Engineer: The target is a MarR family DNA-binding transcriptional regulator from Aliiruegeria lutimaris, possibly just one domain: MSPERSAFMSLHSLYSRMQGFVEKAKIEPPLSRMERQEIGIFEHPQPLHFIARQVAALRSSGTAIAASLEEKGLAGRRRASRDGEVWLLGLTDAGHNTHEHLIERFSKLFRQEVRLTRAEIVSLASMLSRLDTSAREIALPRIDLKGEAQHGTG

The starting design is a 73-residue minibinder: SETDKKIDKLVDQFLKDVAKTLEKRDRKLAKAEKNGESDEAKYQILLAAKIRLMGLRNDAFDSFDEIKAEAAQ

Predicted complex (target, then binder):
Amino acid sequence: MSPERSAFMSLHSLYSRMQGFVEKAKIEPPLSRMERQEIGIFEHPQPLHFIARQVAALRSSGTAIAASLEEKGLAGRRRASRDGEVWLLGLTDAGHNTHEHLIERFSKLFRQEVRLTRAEIVSLASMLSRLDTSAREIALPRIDLKGEAQHGTG
Amino acid sequence: SETDKKIDKLVDQFLKDVAKTLEKRDRKLAKAEKNGESDEAKYQILLAAKIRLMGLRNDAFDSFDEIKAEAAQ
Repeated sequence: MSPERSAFMSLHSLYSRMQGFVEKAKIEPPLSRMERQEIGIFEHPQPLHFIARQVAALRSSGTAIAASLEEKGLAGRRRASRDGEVWLLGLTDAGHNTHEHLIERFSKLFRQEVRLTRAEIVSLASMLSRLDTSAREIALPRIDLKGEAQHGTG
Repeated sequence: SETDKKIDKLVDQFLKDVAKTLEKRDRKLAKAEKNGESDEAKYQILLAAKIRLMGLRNDAFDSFDEIKAEAAQ
């Protein structure tokens, strides 16, 4: 078996298990699979159109999932003061707490099911980060959301 | 085996498509840098490549699952 084929098959297996961890994580409030995936990508506030495009690749309506998170009080939107016409979508304090809990439970399941030492996990993360370097080397627009997020006014 | 040949072909095509996507992204970024385009414009280029790579992954994993299912019949 070539190294390329072995790496592909291993990545497929790991990806499938990691999706299972996201689905099995016990979290409040209860979230659908798509809502869990969307809240997991909210490390930082982002323009709404960026999120809609990212979520479209998950074979779902990103705006509908964003609206559902807003209805649950986990996300909010506001007009970017600097651009005037750009809407930002970001996590509320409750949404940030939900994100942190999801990541914590994911990490626990990962350590339990993927039997690697801490050092091996750090090494794996470093190698994967190099494969994803382009996204990290160009900083995403970062606009801090201060104060209370808007809970869907409609 | 025929299953092994199908998997090898799938992996080869996937790696080619990934490389092509990354090359296109890098070419567009280089052009955007040369033209003095905004950080938002450069972010859009990165986002388009990310979305394409996610689709390639999904398609490759779906195809792998089909090959495995056929081999299990």

Where does it sit?

Analyst: Its first helix lies against target E4, R5 and F8. Its second reaches target F8, H12 and Y15, the stretch from F50 to R59, and S134, I138 and L140. All structures and binding effects here are model predictions, not experimental findings.

Engineer: Each trial edits the binder's parent sequence, the best so far. In D8E+F14H+K50D, first-helix D8 pairs with target R5 and F14 packs against target F8, while second-helix K50 hydrogen-bonds to target Q54. Is the variant worse at binding than the parent?

Analyst: Yes, it is predicted to be far worse, with no reliable placement on the target. Making F14 polar or reversing the charge at 50 could be responsible.

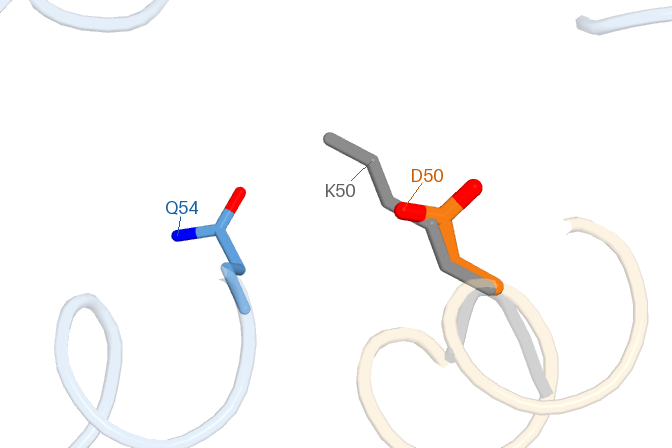
K50D laid onto the parent's pose near target Q54, with the old side chain gray, the new one orange and target residues blue. The close-ups each come from a single predicted structure, whose polar contacts are dashed; only those that persist from model to model count as bonds in the text.

Engineer: In V18I+E33K+A41K+L46H, only second-helix L46 has steady contacts, with target S134 and I138. Gain or loss for binding?

Analyst: A predicted gain, so all four edits carry forward. H46 keeps those neighbors and adds target A135. Its polar ring may suit this loop, though the other edits could help without touching the target.

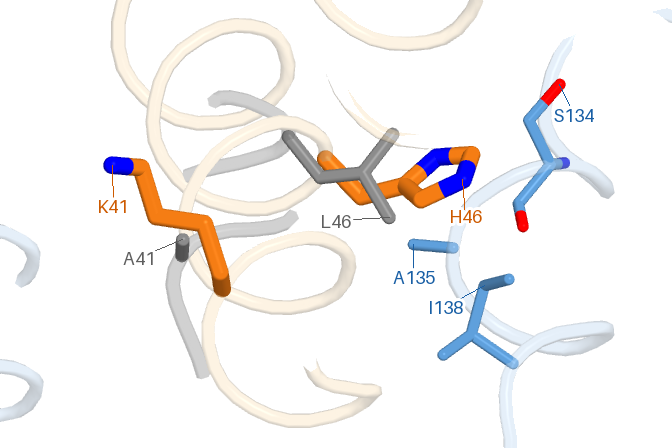
L46H and A41K, with target S134, A135 and I138.

Engineer: Consider D8L+V11L+R57K+F61Q. D8 pairs with target R5, and V11 touches target E4, R5 and F8. On the second helix, R57 hydrogen-bonds to target Y15, and F61 contacts target F8, H12 and Y15. Would this hurt binding?

Analyst: Yes, it's predicted to hurt badly, leaving no trustworthy pose. Polar glutamine may suit that aromatic patch poorly, but no edit is isolated.

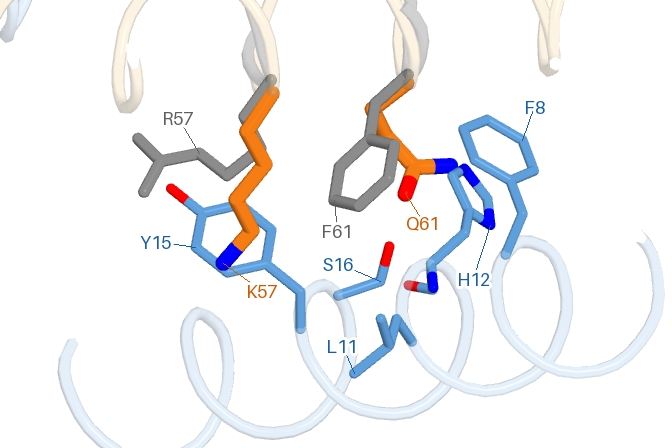
F61Q and R57K laid onto the parent's pose, with target F8, L11, H12, Y15 and S16.

Engineer: I51F+R57N+F61L changes those last two positions again, plus binder I51, which touches target R53 and A57. A weaker or stronger partner?

Analyst: Weaker, the model suggests. The binder shifts, and F51 meets target I41, F42, I51 and Q54. N57 only grazes target Q37, and L61 misses target F8. Thinner coverage of the aromatic patch may outweigh the new packing.

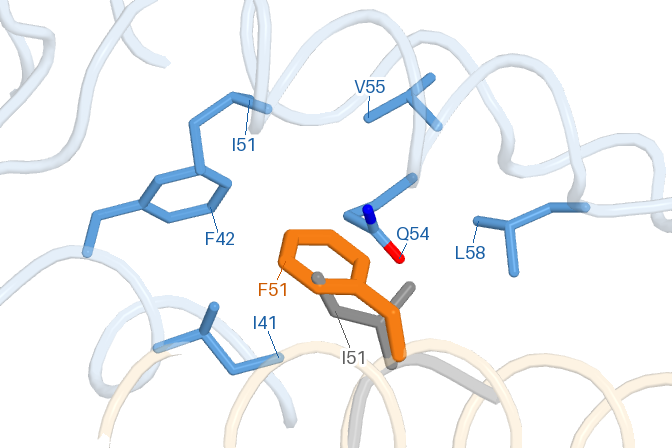
I51F with the old binder laid onto the new pose, beside target I41, F42, I51, Q54, V55 and L58.

Engineer: Take D8M+R57W+K68P. D8 pairs with target R5, R57 bonds to target Y15, and K68 brushes target H12. What would you anticipate?

Analyst: A predicted improvement, and this becomes the parent sequence. The pose shifts, and W57 lies against target F8, L11, H12 and Y15. M8 loses the salt bridge and P68 has no steady partner, so tryptophan's broad nonpolar face is the likeliest contributor.

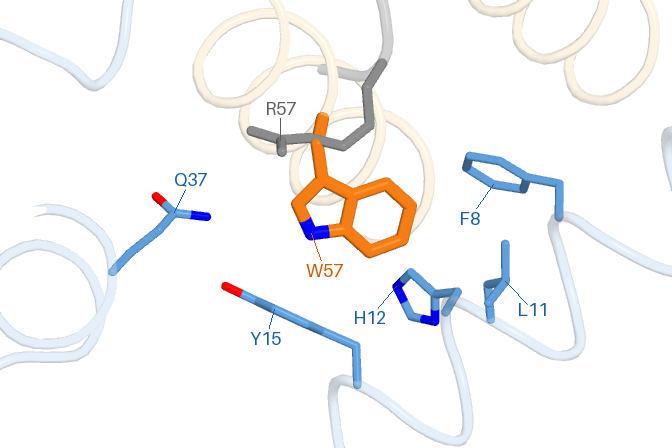
R57W with target F8, L11, H12, Y15 and Q37.

Engineer: In I7Y+Y43W+Q44V+L47V, first-helix I7 touches target R5. On the second helix, Y43 contacts target H44, Q46, A135, I138 and L140; Q44 meets target Q46 and F50; and L47 meets target I41, Q46 and F50. Affinity-enhancing, reducing or neutral?

Analyst: Strongly affinity-reducing in the prediction, with no dependable pose. Tryptophan may crowd its slot, and the valines may shorten the reach and weaken the helix.

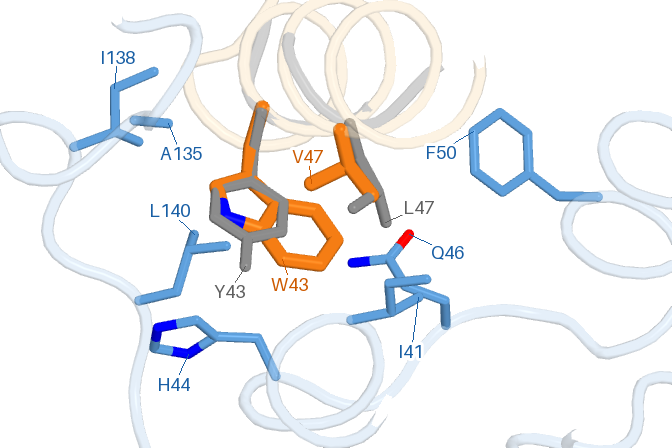
Y43W and L47V laid onto the parent's pose, with target I41, H44, Q46, F50, A135, I138 and L140.

Engineer: For D4Q+K42F+A49G+K50H, first-helix D4 pairs with target R5. On the second, K42 skims target I138, A49 skims target T133, and K50 rests on T133. Is it worse than the parent?

Analyst: Yes, far worse as modelled, and its position is uncertain. Losing the charge pair or loosening the helix with glycine could each contribute.

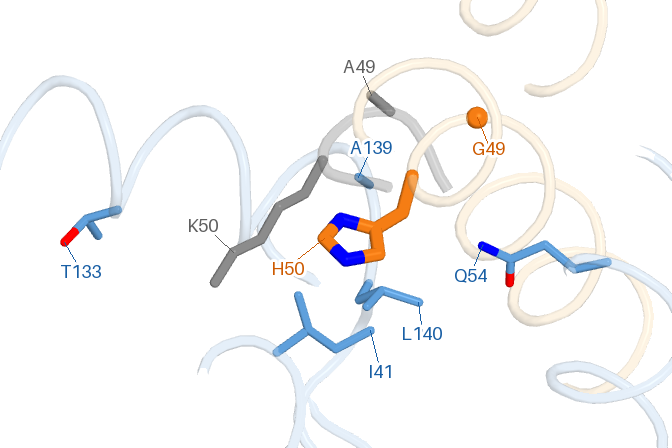
K50H and A49G, with target I41, Q54, T133, A139 and L140.

Engineer: In M8D+E40Q+P68Q, M8 just reaches target R5, second-helix E40 just reaches target L140, and P68 has no steady contact. Gain or loss?

Analyst: A computed gain, and all three edits stay. D8 restores the salt bridge to target R5, and Q40 hydrogen-bonds to target Q46. Q68 has no steady partner, but removing proline may stabilize the helix. Credit cannot be divided.

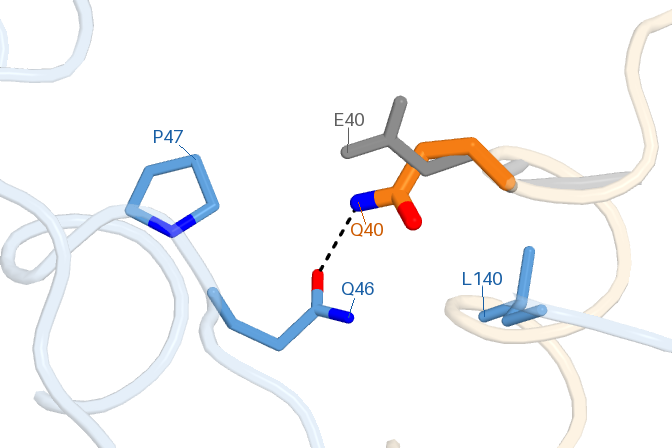
E40Q with target Q46, P47 and L140.

Engineer: Would K5R+W57R+F64Y hurt? Binder K5 has no steady contact, W57 now rests on target L11, and second-helix F64 touches target F8, M9 and H12.

Analyst: Yes, it's predicted to hurt considerably. Binder R5 remains uninvolved, R57 bonds to target Y15 again, and Y64 keeps the same neighbors. Hydrogen bonds to target Q46 and T133 disappear. This fits a preference for tryptophan at 57, although the added hydroxyl at 64 could also cost.

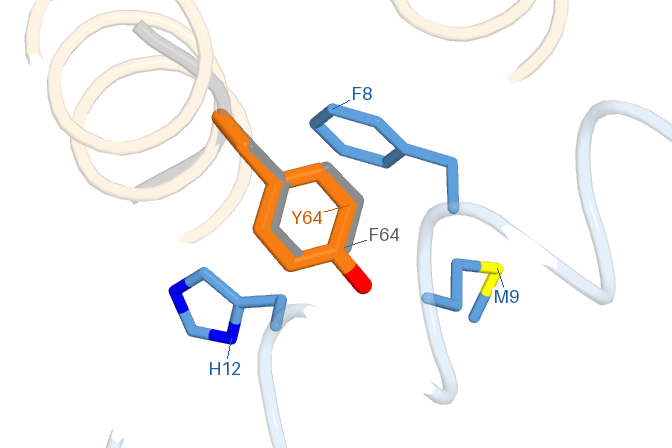
F64Y with the old binder laid onto the new pose, beside target F8, M9 and H12.

Engineer: Q44Y+D59N+F61M lies along the second helix. Q44 meets target Q46 and F50, D59 pairs with target R59, and F61 covers target F8, H12 and Y15. Weaker or stronger?

Analyst: Neither, by prediction, so the parent stays. Y44 lies against target P47 and F50, and N59 loses its partner. M61 keeps phenylalanine's contacts, suggesting that a long, flexible nonpolar chain can substitute.

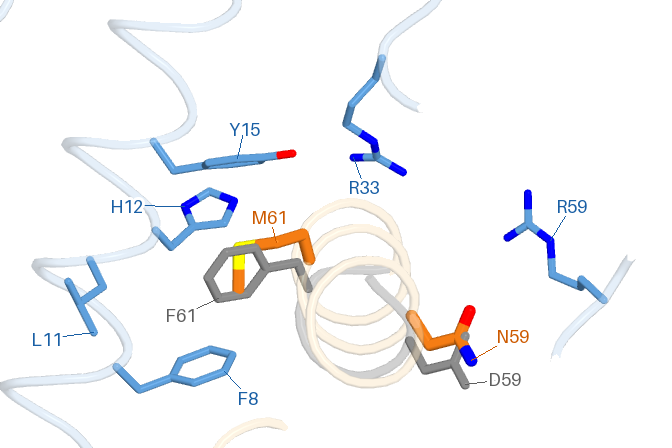
F61M and D59N, with target F8, L11, H12, Y15, R33 and R59.

Engineer: What about D12E+Q40E+H46L? First-helix D12 has no steady contact, Q40 bonds to target Q46, and H46 bonds to target T133 and touches A135.

Analyst: Essentially no change is expected, and none is kept. E12 stays uninvolved, E40 also bonds to target Q46, and L46 touches target A135 and I138. Neither Q40 nor H46 seems essential to the earlier gains.

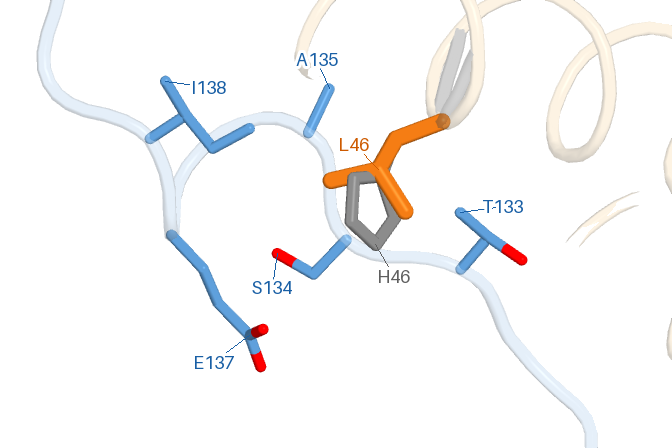
H46L with target T133, S134, A135, E137 and I138.

Engineer: Categorise D59N alone, where the aspartate forms a salt bridge with target R59.

Analyst: Affinity-neutral in the model, so D59 stays. N59 only brushes the arginine. That bridge apparently adds little, perhaps because water competes for both charges.

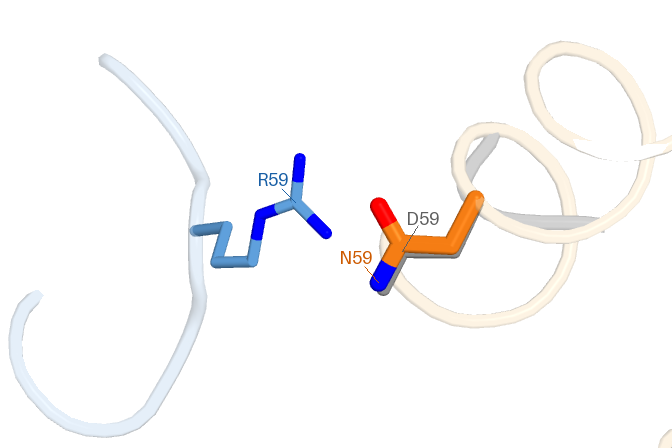
D59N with target R59.

Engineer: In V11T+R25V+L47F, V11 touches target E4, R5 and F8, first-helix R25 bonds to target T133, and L47 contacts target I41 and F50. Worse than the parent?

Analyst: No, they're predicted to be comparable, and the parent stands. T11, shaped like valine, keeps its neighbors. V25 meets target R136, while F47 adds target Q46, I51 and Q54. There seems to be room for a ring, though gains and losses may cancel.

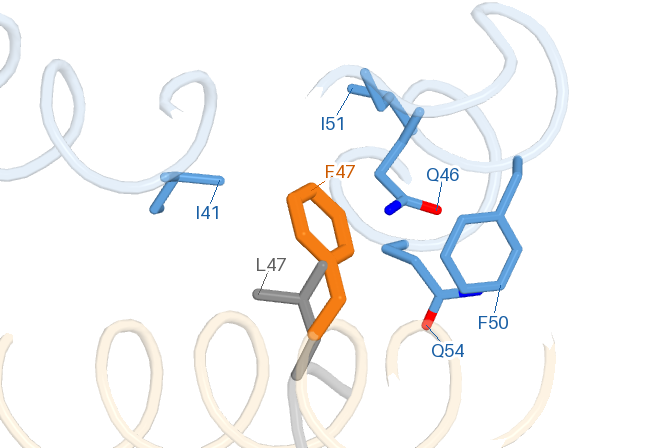
L47F with target I41, Q46, F50, I51 and Q54.

Engineer: For D4S+Q44N+A60D, D4 pairs with target R5, Q44 meets target Q46 and F50, and second-helix A60 sits against target F8. Gain or loss?

Analyst: A large predicted loss. S4 hydrogen-bonds to target R5 without the charge pairing, and N44 keeps target F50 but loses Q46. D60 puts a charge against target F8, plausibly the main cost, since stripping water from a carboxylate is expensive.

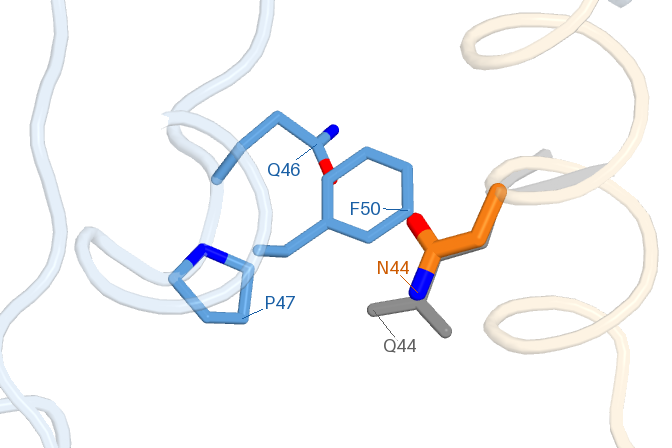
Q44N with target Q46, P47 and F50.

Engineer: Would K28D hurt? This first-helix lysine has no steady target contact.

Analyst: No, it's predicted to help, and it carries forward. D28 has no steady contact either, but binder H46 gains a hydrogen bond to the backbone of target S134, and binder L53 meets target D132. The effect looks indirect, and the contacts don't reveal its cause.

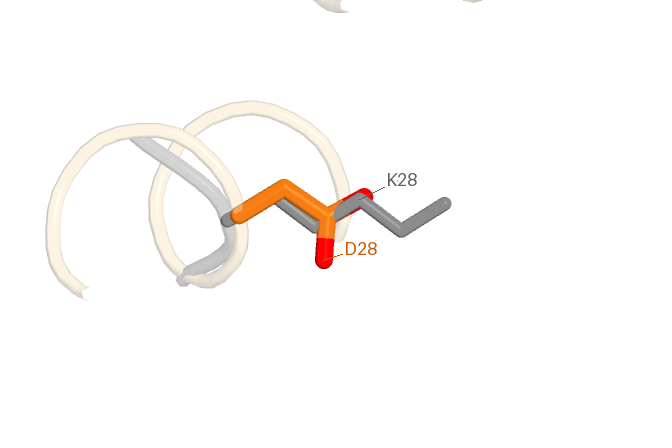
K28D, with no target residue close enough to draw.

Engineer: In the second helix, L53 touches target D132 and T133, M54 touches target Q37, E38 and I41, and A60 faces target F8. Is L53H+M54R+A60E weaker or stronger?

Analyst: Much weaker, the model indicates, with no credible pose. Three nonpolar residues become polar or charged. An acid at 60 again accompanies a steep decline, though never as a lone edit.

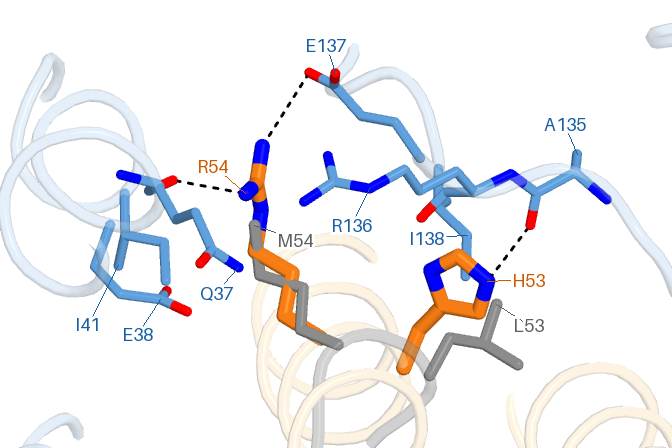
L53H and M54R, with target Q37, E38, I41, A135, R136, E137 and I138.

Engineer: Which design is best overall?

Analyst: The K28D variant, with a confidently modelled interface and far better predicted binding than the start. It carries V18I+K28D+E33K+E40Q+A41K+L46H+R57W+K68Q: SETDKKIDKLVDQFLKDIAKTLEKRDRDLAKAKKNGESDQKKYQIHLAAKIRLMGLWNDAFDSFDEIQAEAAQ

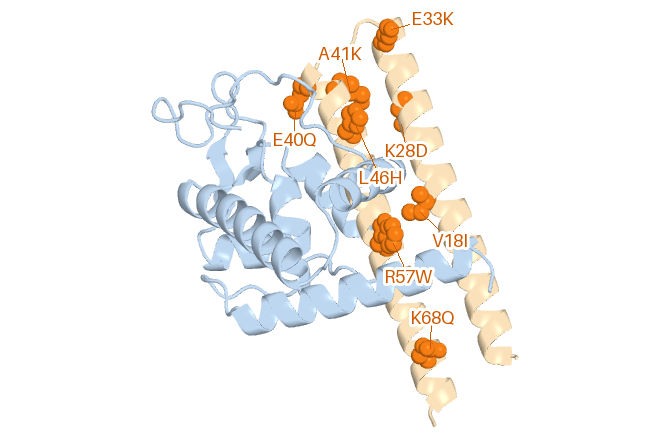
The final complex, with the target pale blue, the binder pale orange and side chains that differ from the start as orange spheres.

Engineer: What does this target want from a binder?

Analyst: The predictions favor nonpolar coverage of target F8, M9, L11, H12 and Y15. The binder supplies it with F14 and F64, tryptophan at 57, small alanine at 60, and phenylalanine or methionine at 61. They also favor aspartates at binder 4 and 8 beside target R5.

Around target I41, Q46 and F50, they favor keeping binder Y43, leucine or phenylalanine at 47, and nonpolar I51 and M54. Binder H46, K50 and L53 hold the target loop from D132 to I138, though leucine also serves at 46. Aspartate beats lysine at 28, while the charge at 59 looks dispensable.

They discourage acids at binder 60, polar replacements at 14 or 61, and glycine or valine in the middle of the second helix. Those warnings come from combined edits, so each remains an inference.